# Fitting a nanobody to the strand face of a single-stranded DNA-binding protein

The target is a single-stranded DNA-binding protein from Butyricimonas, possibly shown here as one domain of the full protein. Proteins of this family coat exposed single-stranded DNA. The binder is a nanobody, and each chain is numbered sequentially from its first residue.

Target sequence: MITLEIIGNIGADATIKDINGQKYISFSMANTDTYTTNTGERKETTTWVSCLKKGESSISQYLKKGTQVFVRGSMSINMYDYKGQKTAGINVNVREIFLCSSSKKADPSTSENNNNAPY

Starting binder sequence: QVQLQESGGGLVQAGGSLRLSCAASGNISRFFLMGWYRQAPGKEREFVAAIDYDGDTIYADSVKGRFTISRDNAKNTVYLQMNSLKPEDTAVYYCASIFTDYWGQGTQVTVSS

A model of the two together, with the target as the first chain:
Amino acid sequence: MITLEIIGNIGADATIKDINGQKYISFSMANTDTYTTNTGERKETTTWVSCLKKGESSISQYLKKGTQVFVRGSMSINMYDYKGQKTAGINVNVREIFLCSSSKKADPSTSENNNNAPY
Amino acid sequence: QVQLQESGGGLVQAGGSLRLSCAASGNISRFFLMGWYRQAPGKEREFVAAIDYDGDTIYADSVKGRFTISRDNAKNTVYLQMNSLKPEDTAVYYCASIFTDYWGQGTQVTVSS
């Protein structure tokens, strides 16, 4: 078993499907790492991973585009040709997922689930 | 830009076997959950089998014990081994990337009684 841990941002709202009685949650997420070269140049490296989680989760309603999450799970890699380049697809069967604090304050109306709407 | 190409369909006698293949090409970075569906004339498309990238599988009750889904991630290909075929298995079989809604064109399987 190869385990991957990643903190990053969801690329598009998570999709939920029920396939023959089994629920799945699917989303992509990206980690962007910024570093400075020995010549002072700033560089960014972005890593995309595809995530699949089996089963129901109360967190799924919060897995929206841009949400920062921590994911831990079993990793696998597939290689494919895309636009003439050999490309690695990184896949994670999600075991653990946590919402992270965003750099922006949460909208109070968004954080008040099951409460009266302000309007 | 994404293609799913099925092959391996044909005519087979009841009790026989066929192996379907589905080759995926293009930007397949999100092809985590792959599946087979089938549609008989005059019927709705129905689920047959699915496999995730780790090889975990689910099957429709009607095919359990007779059909086996597998994948070769090095070739980006999904297979459906169909054994003990029955006339009721006659259908067009479609490969699908379940969470991206990409579908193949289908391959005909005909099981003669």

The structures and the outcomes below are computed, not measured: each binding effect is inferred from a predicted model of the complex and how favorable its interface appears.

The site is a chemical patchwork. It lies almost entirely on strands, where the target's Ile19, Tyr24, Leu52 and Val92 offer nonpolar surface. Between them sit small polar residues, such as Ser26, Ser50, Ser76, Asn78 and Asn91, and the charged Lys17, Lys54 and Asp81. A binder has to bury greasy side chains without stranding polar groups or placing charge badly. In the starting model, binder Phe99 in CDR3 reaches target Thr15, Lys17, Tyr24, Ser26 and Leu52, while CDR1 and CDR2 cover the neighboring strands. Each round below tests one or two substitutions on the best design so far, called the reference.

## CDR1 position 30 and CDR2 position 53

Round 1 makes the substitution R30N in CDR1. For the binder in complex with the target, it is predicted to be an affinity-enhancing change, and it becomes the new reference. Arg30 only grazes target Ser28 and Ser50; Asn30 is just as light a neighbor, now of Ser26 and Ser50. Elsewhere, binder Tyr53 gains a hydrogen bond to Asn78 and gives up its packing on Ser76. A plausible reason is that a small, neutral polar group suits this serine-lined patch better than a long, charged one.

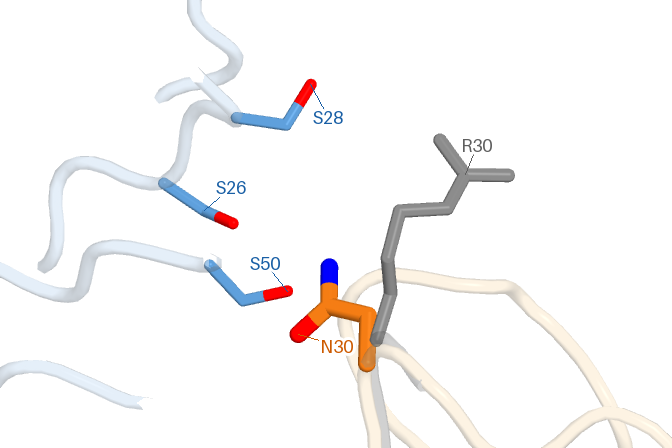
R30N in close-up, with the old side chain gray, the new one orange and target residues Ser26, Ser28 and Ser50 blue. Each close-up shows one of several predicted models, with close polar atoms joined by dashes; the description keeps to bonds found in a majority of the models.

Round 2 makes the substitution Y53F in CDR2. The interaction is predicted to keep about the strength of the reference, which stays in place. Tyr53 hydrogen-bonds to target Asn78 and packs on Asn78 and Asn91. Phe53 loses that hydrogen bond but packs on Ser76, Ile77 and Asn78, and binder Asp52 gains a salt bridge with Lys54. The added nonpolar contact may offset the lost polar one.

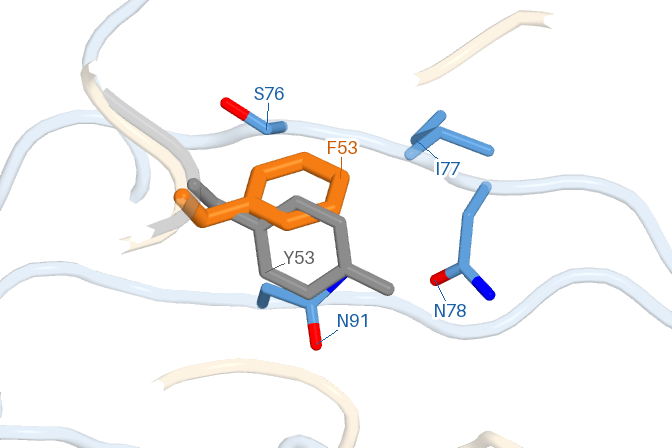
Y53F in close-up, with target residues Ser76, Ile77, Asn78 and Asn91.

Round 3 makes the substitution Y53M at the same position. The prediction is no real change in binding, so the reference again stands. Met53 gives up the hydrogen bond to target Asn78 but keeps packing on Asn78 and Asn91 and adds Ser76. As with phenylalanine, broader packing probably makes up for the missing hydroxyl.

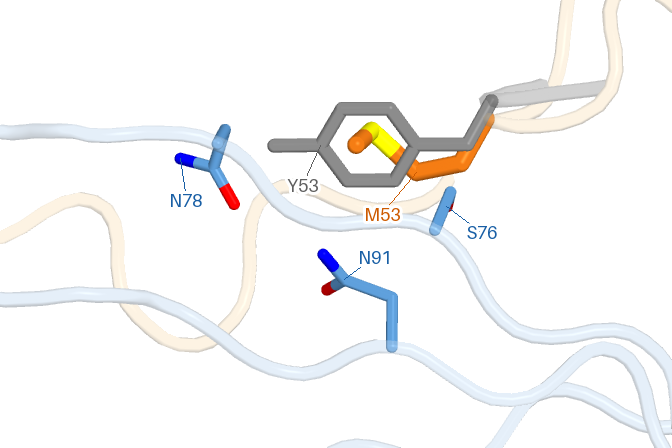
Y53M in close-up, with target residues Ser76, Asn78 and Asn91.

## The start of CDR1, and positions 32, 52 and 53

Round 4 pairs N27W/I28F in CDR1. The thing to know about this pair is that it is predicted to weaken the interaction with the target severely; it is not carried forward. Trp27 packs on target Tyr80 and Tyr82, where Asn27 touches Tyr82 alone. Phe28 keeps the backbone hydrogen bond to Asn78 but loses the packing of Ile28 on Tyr80. Nearby, Tyr53 loses its hydrogen bond to Asn78, and Asp54 loses one to Ser74. Two bulky aromatics may crowd this edge, though the pair cannot say which one matters more.

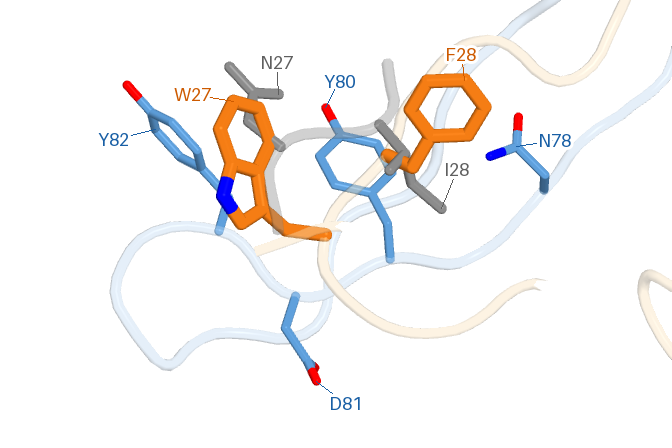
N27W/I28F in close-up, with target residues Asn78, Tyr80, Asp81 and Tyr82.

Round 5 pairs F32V/Y53F, joining CDR1 and CDR2. Predicted affinity is increased relative to the reference, and the double variant replaces it. Phe32 packs on target residues from Ser50 to Leu52 and from Asn91 to Asn93; Val32 keeps only Leu52. Phe53 now packs on Ser76, Asn91, Val92 and Asn93, and Asp52 gains a salt bridge with Lys54. Since Y53F alone is neutral in round 2, the gain seems to need F32V, perhaps because a smaller side chain leaves room for Phe53.

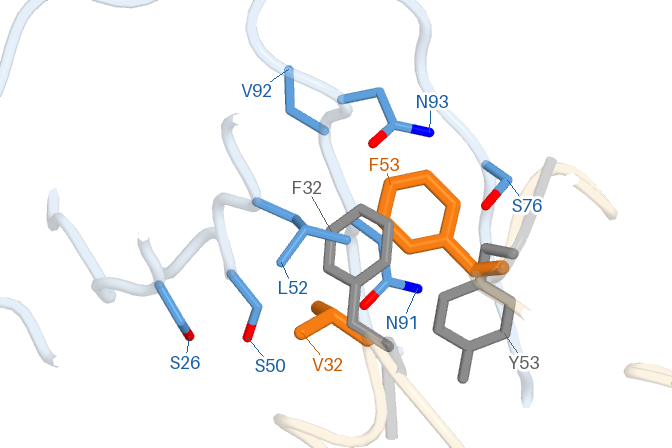
F32V/Y53F in close-up, with target residues Ser26, Ser50, Leu52, Ser76, Asn91, Val92 and Asn93.

Round 6 pairs D52N/F53Y in CDR2. The computed verdict is strongly destabilizing for binding, and the reference is kept. Asp52 holds a salt bridge with target Lys54 and a hydrogen bond to Asn93; Asn52 has neither and only brushes Leu52. Tyr53 keeps the packing of Phe53 and adds hydrogen bonds to the backbone of Ser74, Val92 and Asn93. Those additions do not rescue the model. Removing a negative charge close to a lysine is a likely part of the cost, but the two substitutions are not separated here.

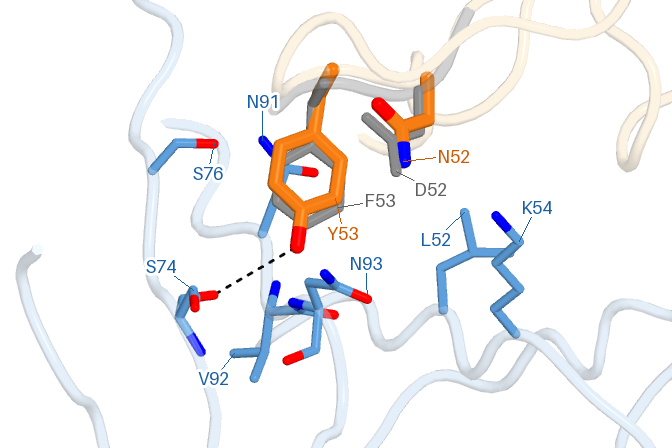
D52N/F53Y in close-up, with target residues Leu52, Lys54, Ser74, Ser76, Asn91, Val92 and Asn93.

## CDR3 position 99 and the CDR1 loop

Round 7 pairs F53Y/F99W, in CDR2 and CDR3. In complex with the target, this variant is predicted to be a strongly affinity-reducing change, and the reference holds. Trp99 keeps every target contact of Phe99, adds Ile25 and hydrogen-bonds to Ser26. Tyr53 keeps Ser76 and Asn91 but loses Val92 and Asn93, while the salt bridges from Asp52 and Asp56 to Lys54 disappear. The larger ring at 99 may fit only by shifting its surroundings, but the pair leaves the blame shared.

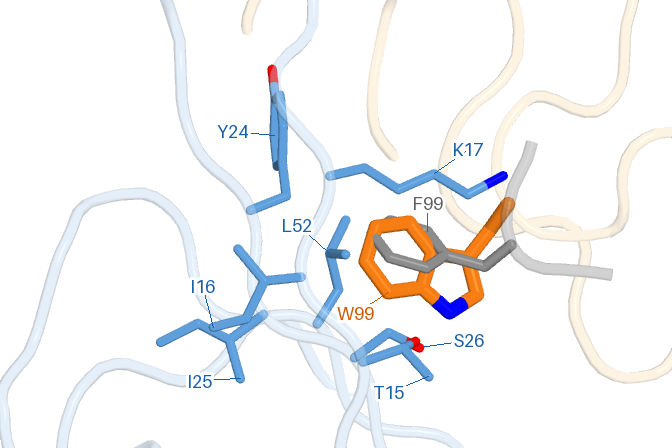
F99W in close-up, with target residues Thr15, Ile16, Lys17, Tyr24, Ile25, Ser26 and Leu52.

Round 8 makes the substitution F31L in CDR1. The interaction is predicted to gain strength over the reference, and Leu31 is carried forward. Phe31 has no steady contact with the target, and Leu31 only skims Asn78 and Asn91. Around it, Asn30 now packs on Ser50 and Val32 on Asn91, although Asp52 loses its salt bridge with Lys54. A smaller nonpolar side chain may let CDR1 settle closer to the strands.

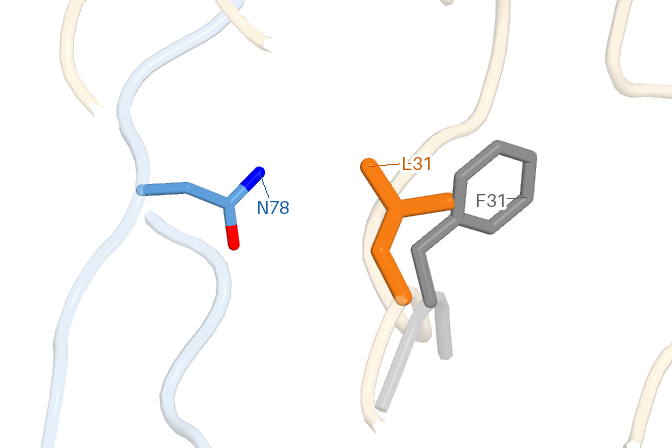
F31L in close-up, with target residue Asn78.

Round 9 makes the substitution F99Y in CDR3. The prediction is a much worse binder, so Phe99 remains. Phe99 packs on target Thr15, Lys17, Tyr24, Ser26 and Leu52; Tyr99 retains only Thr15 and Ser26. The two side chains differ by a single hydroxyl, which suggests that this enclosed spot does not readily accept a polar group.

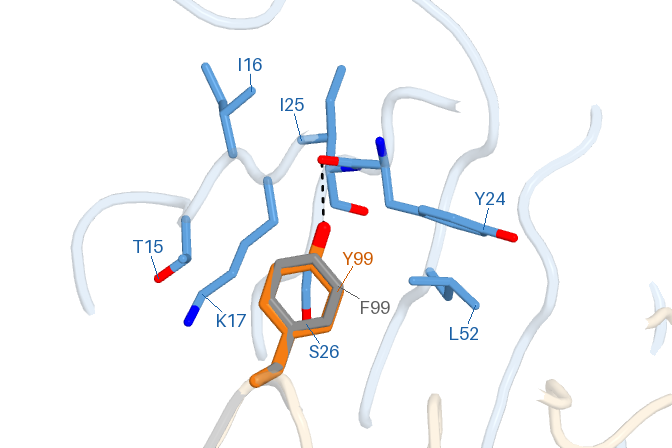
F99Y in close-up, with target residues Thr15, Ile16, Lys17, Tyr24, Ile25, Ser26 and Leu52.

Round 10 makes the substitution N27G in CDR1. The thing to know about it is that it is predicted to weaken the interaction with the target, and the reference stays. Asn27 hydrogen-bonds to target Tyr80 and packs on Tyr82. Gly27 merely grazes Tyr80 and Asp81, and the neighboring backbone hydrogen bond from Ile28 to Asn78 is lost as well. With no side chain, glycine has little to offer the two tyrosines.

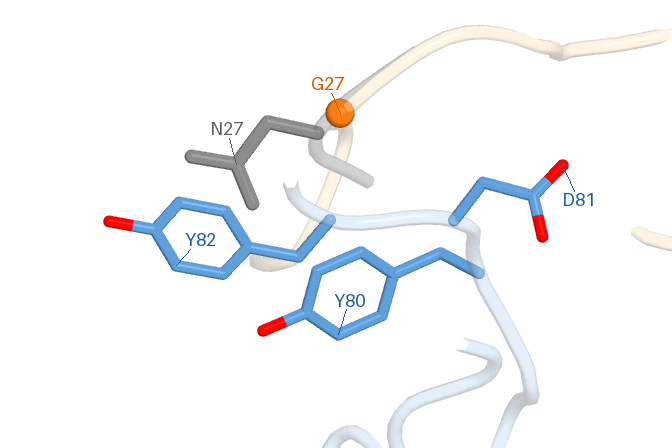
N27G in close-up, with target residues Tyr80, Asp81 and Tyr82.

## The CDR2 tip and the CDR1 edge

Round 11 makes the substitution F53Y in CDR2, this time alone. Predicted affinity is matched to the reference, which does not change. Phe53 packs on target Ser76, Ile77, Asn78 and Asn91; Tyr53 keeps Ser76 and Asn91 and hydrogen-bonds to Asn78. As in round 2, one kind of contact seems to pay for the other.

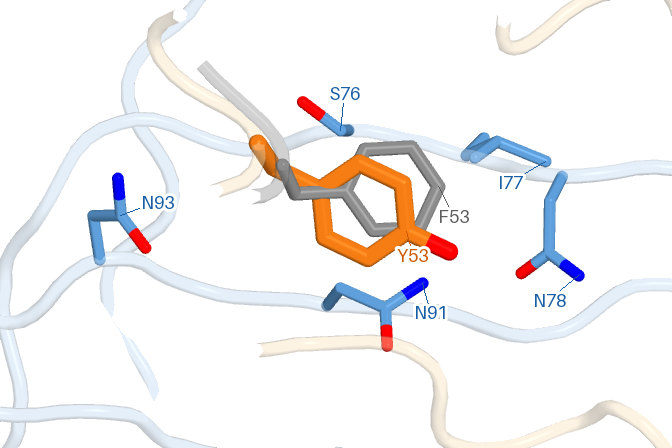
F53Y in close-up, with target residues Ser76, Ile77, Asn78, Asn91 and Asn93.

Round 12 makes the substitution N27D in CDR1. The computed verdict is neutral for binding, and Asn27 stays in the reference. Asp27 loses the hydrogen bond to target Tyr80 but still packs on Tyr82. Set beside the glycine result, this hints that having a modest side chain against Tyr82 matters more than that one hydrogen bond.

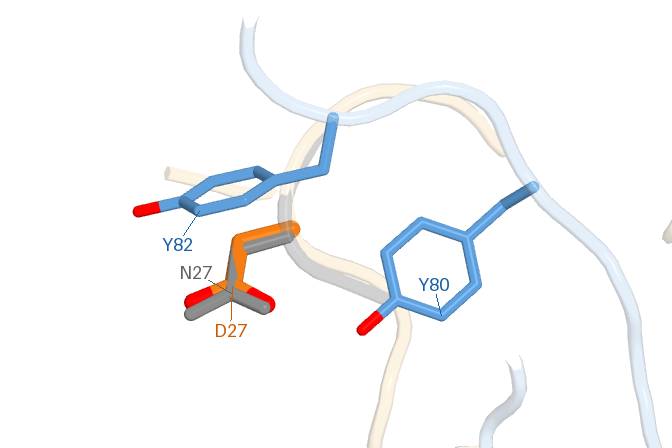
N27D in close-up, with target residues Tyr80 and Tyr82.

Round 13 makes the substitution D54G in CDR2. For the binder in complex with the target, it is predicted to be an affinity-neutral change, and the reference is retained. Asp54 hydrogen-bonds to target Ser74, Ser76 and Asn93 and packs on Asn93, whereas Gly54 only skims Asn93. The contacts alone would suggest a loss, and they do not explain why none is predicted.

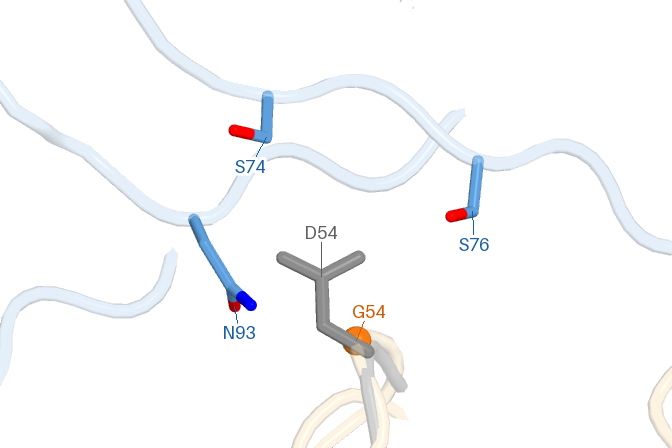
D54G in close-up, with target residues Ser74, Ser76 and Asn93.

Round 14 pairs G26E/F99L, in CDR1 and CDR3. The interaction is predicted to lose much of its strength against the reference, and neither substitution is kept. Glu26 puts a negative charge close to target Asp81. Leu99 packs on Lys17 and Ser26 but drops Thr15, Tyr24 and Leu52. Asn27 also loses its hydrogen bond to Tyr80, and Asn30 and Val32 lose their packing on Ser50. Like-charge repulsion and thinner packing could both contribute, in proportions the pair cannot reveal.

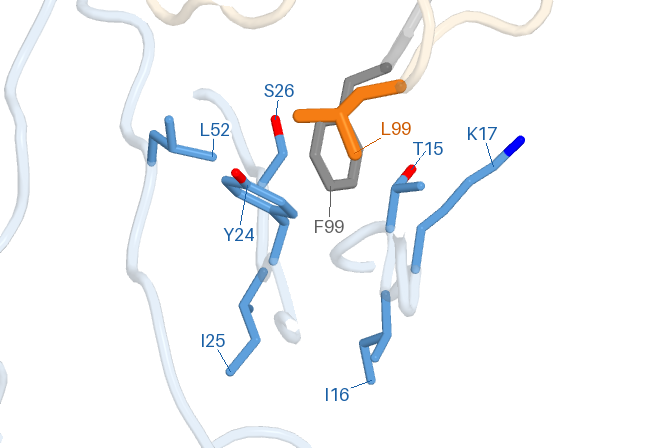
F99L in close-up, with target residues Thr15, Ile16, Lys17, Tyr24, Ile25, Ser26 and Leu52.

Round 15 makes the substitution F53I in CDR2. The prediction is a better binder, and Ile53 enters the reference. Phe53 packs on target Ser76, Ile77, Asn78 and Asn91; Ile53 packs on Met75, Ser76, Asn91, Val92 and Asn93. CDR1 tightens too: Ser29 and Leu31 each gain a backbone hydrogen bond to Asn91, and Leu31 packs on Asn78. A compact, branched nonpolar side chain seems to suit this spot better than a flat ring.

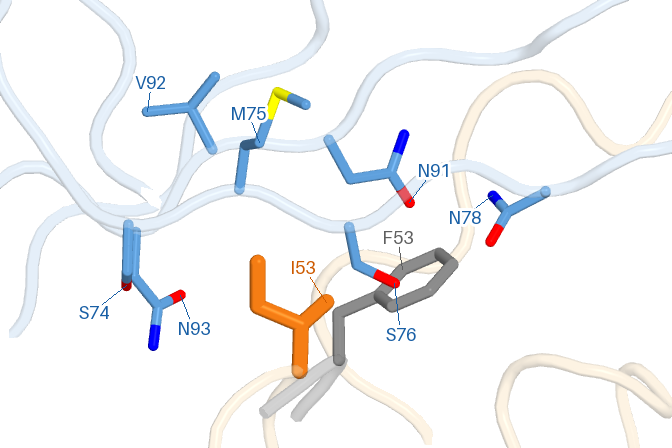
F53I in close-up, with target residues Ser74, Met75, Ser76, Asn78, Asn91, Val92 and Asn93.

## CDR1 against the strands, with positions 53 and 99

Round 16 pairs L31H/F99L, in CDR1 and CDR3. The thing to know about this pair is that it is predicted to weaken the interaction with the target greatly, so the reference stands. His31 has no steady contact, losing the packing on target Asn78 and the backbone hydrogen bond to Asn91. Leu99 keeps Lys17, Tyr24 and Ser26 but not Thr15 or Leu52. Backbone hydrogen bonds from Ile28 and Ser29 vanish as well, while a regained salt bridge from Asp52 to Lys54 and new Asn73 contacts do not compensate. Less nonpolar burial is the likely theme, with the shares unresolved.

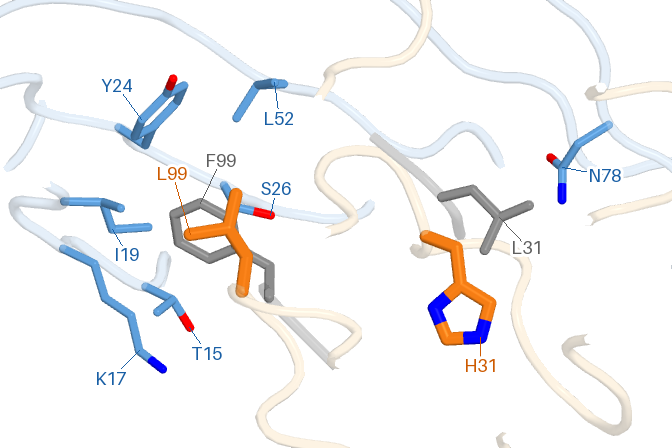
L31H/F99L in close-up, with target residues Thr15, Lys17, Ile19, Tyr24, Ser26, Leu52 and Asn78.

Round 17 makes the substitution S29R in CDR1. Predicted affinity is about level with the reference, which is unchanged. Arg29 keeps the backbone hydrogen bond to target Asn91 and adds packing on Tyr80, while Leu31 loses its packing on Asn78. The gain and the loss may simply cancel.

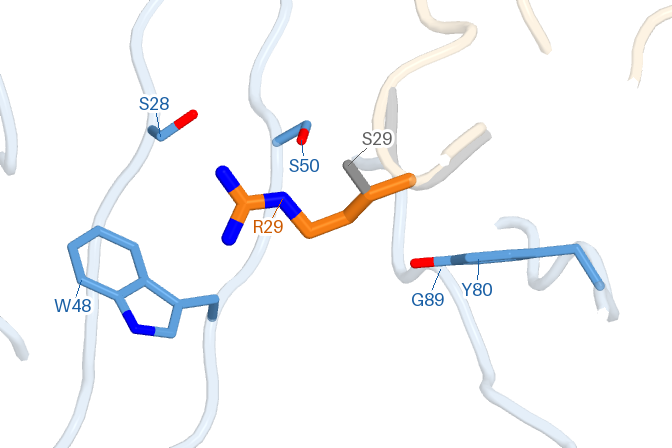
S29R in close-up, with target residues Ser28, Trp48, Ser50, Tyr80 and Gly89.

Round 18 makes the substitution V32E in CDR1. The computed verdict is strongly destabilizing for binding, and Val32 stays. Val32 packs on target Ser50, Leu52 and Asn91. Glu32 packs on Ser50, Cys51 and Leu52 and hydrogen-bonds to the backbone of Cys51 and Leu52, yet Ser29 and Leu31 lose their backbone hydrogen bonds to Asn91. Burying a charge beside Leu52 probably costs more than the new hydrogen bonds return.

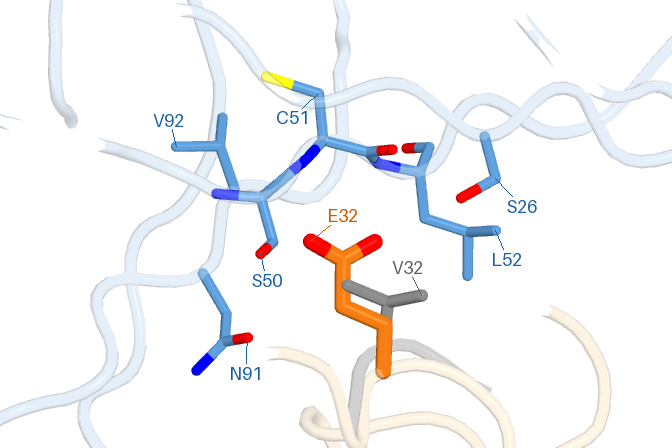
V32E in close-up, with target residues Ser26, Ser50, Cys51, Leu52, Asn91 and Val92.

Round 19 pairs N30Y/I53Y, in CDR1 and CDR2. In complex with the target, this variant is predicted to be a strongly affinity-reducing change, and it is not adopted. Tyr30 packs on target Ser28 and Ser50, where Asn30 touches only Ser50. Tyr53 hydrogen-bonds to Asn78 but loses Met75, Val92 and Asn93, and the backbone hydrogen bonds from Ser29 and Leu31 to Asn91 go too. Two added aromatics may disturb how CDR1 sits, though neither is tested alone on this reference.

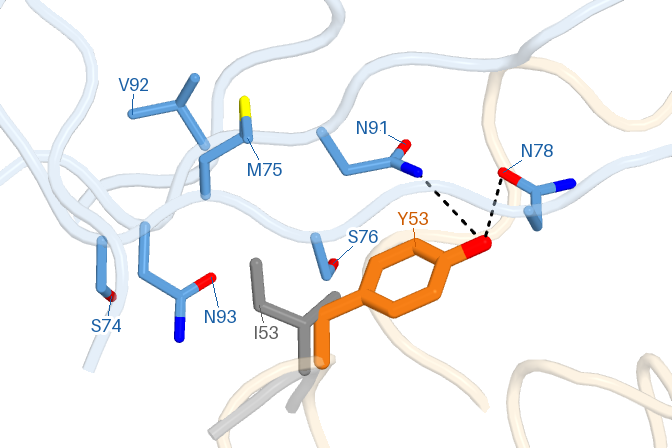
I53Y in close-up, with target residues Ser74, Met75, Ser76, Asn78, Asn91, Val92 and Asn93.

## The final interface and what this target wants

The best design overall is the round 15 variant. It differs from the start by R30N, F31L, F32V and Y53I, and it is predicted to bind far better than the start, with a confidently modelled interface.

Final binder sequence: QVQLQESGGGLVQAGGSLRLSCAASGNISNLVLMGWYRQAPGKEREFVAAIDIDGDTIYADSVKGRFTISRDNAKNTVYLQMNSLKPEDTAVYYCASIFTDYWGQGTQVTVSS

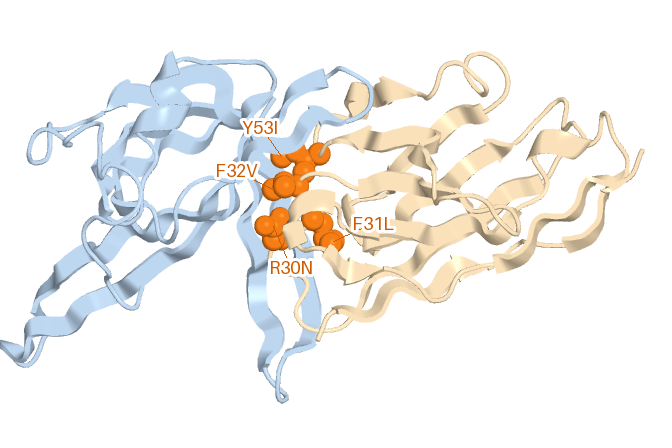
The whole final complex, with the target pale blue, the binder pale orange and the side chains that differ from the start shown as orange spheres.

The predictions favor a nonpolar core with small, mostly neutral residues around it. Position 99 is the most demanding: phenylalanine fills the space between target Thr15, Lys17, Tyr24, Ser26 and Leu52. Tyrosine alone is much worse there, and tryptophan and leucine appear only in pairs that fare badly.

Position 53 is more forgiving. Tyrosine, phenylalanine and methionine come out roughly level in single swaps, while isoleucine is favored once Leu31 and Val32 are in place. At position 32, a small nonpolar residue is favored against Leu52, with some doubt because valine arrives alongside Y53F; glutamate there is strongly disfavored. Leucine suits position 31 better than phenylalanine, and asparagine suits position 30 better than arginine.

At the edge, position 27 wants a modest polar side chain near target Tyr82: asparagine and aspartate are level, and glycine is worse. Positions 29 and 54 tolerate change, at least to arginine and glycine respectively. Keeping Asp52 near Lys54 looks prudent, but its replacement is tested only in a pair, and its salt bridge is absent from the best design.

What to avoid, on these predictions, is charge buried beside Leu52, a hydroxyl at position 99, and probably extra negative charge near Asp81 or bulky aromatics crowded into CDR1. A new hydrogen bond is not enough by itself: several variants gain one and are still predicted to bind far less well, apparently because the surrounding packing suffers.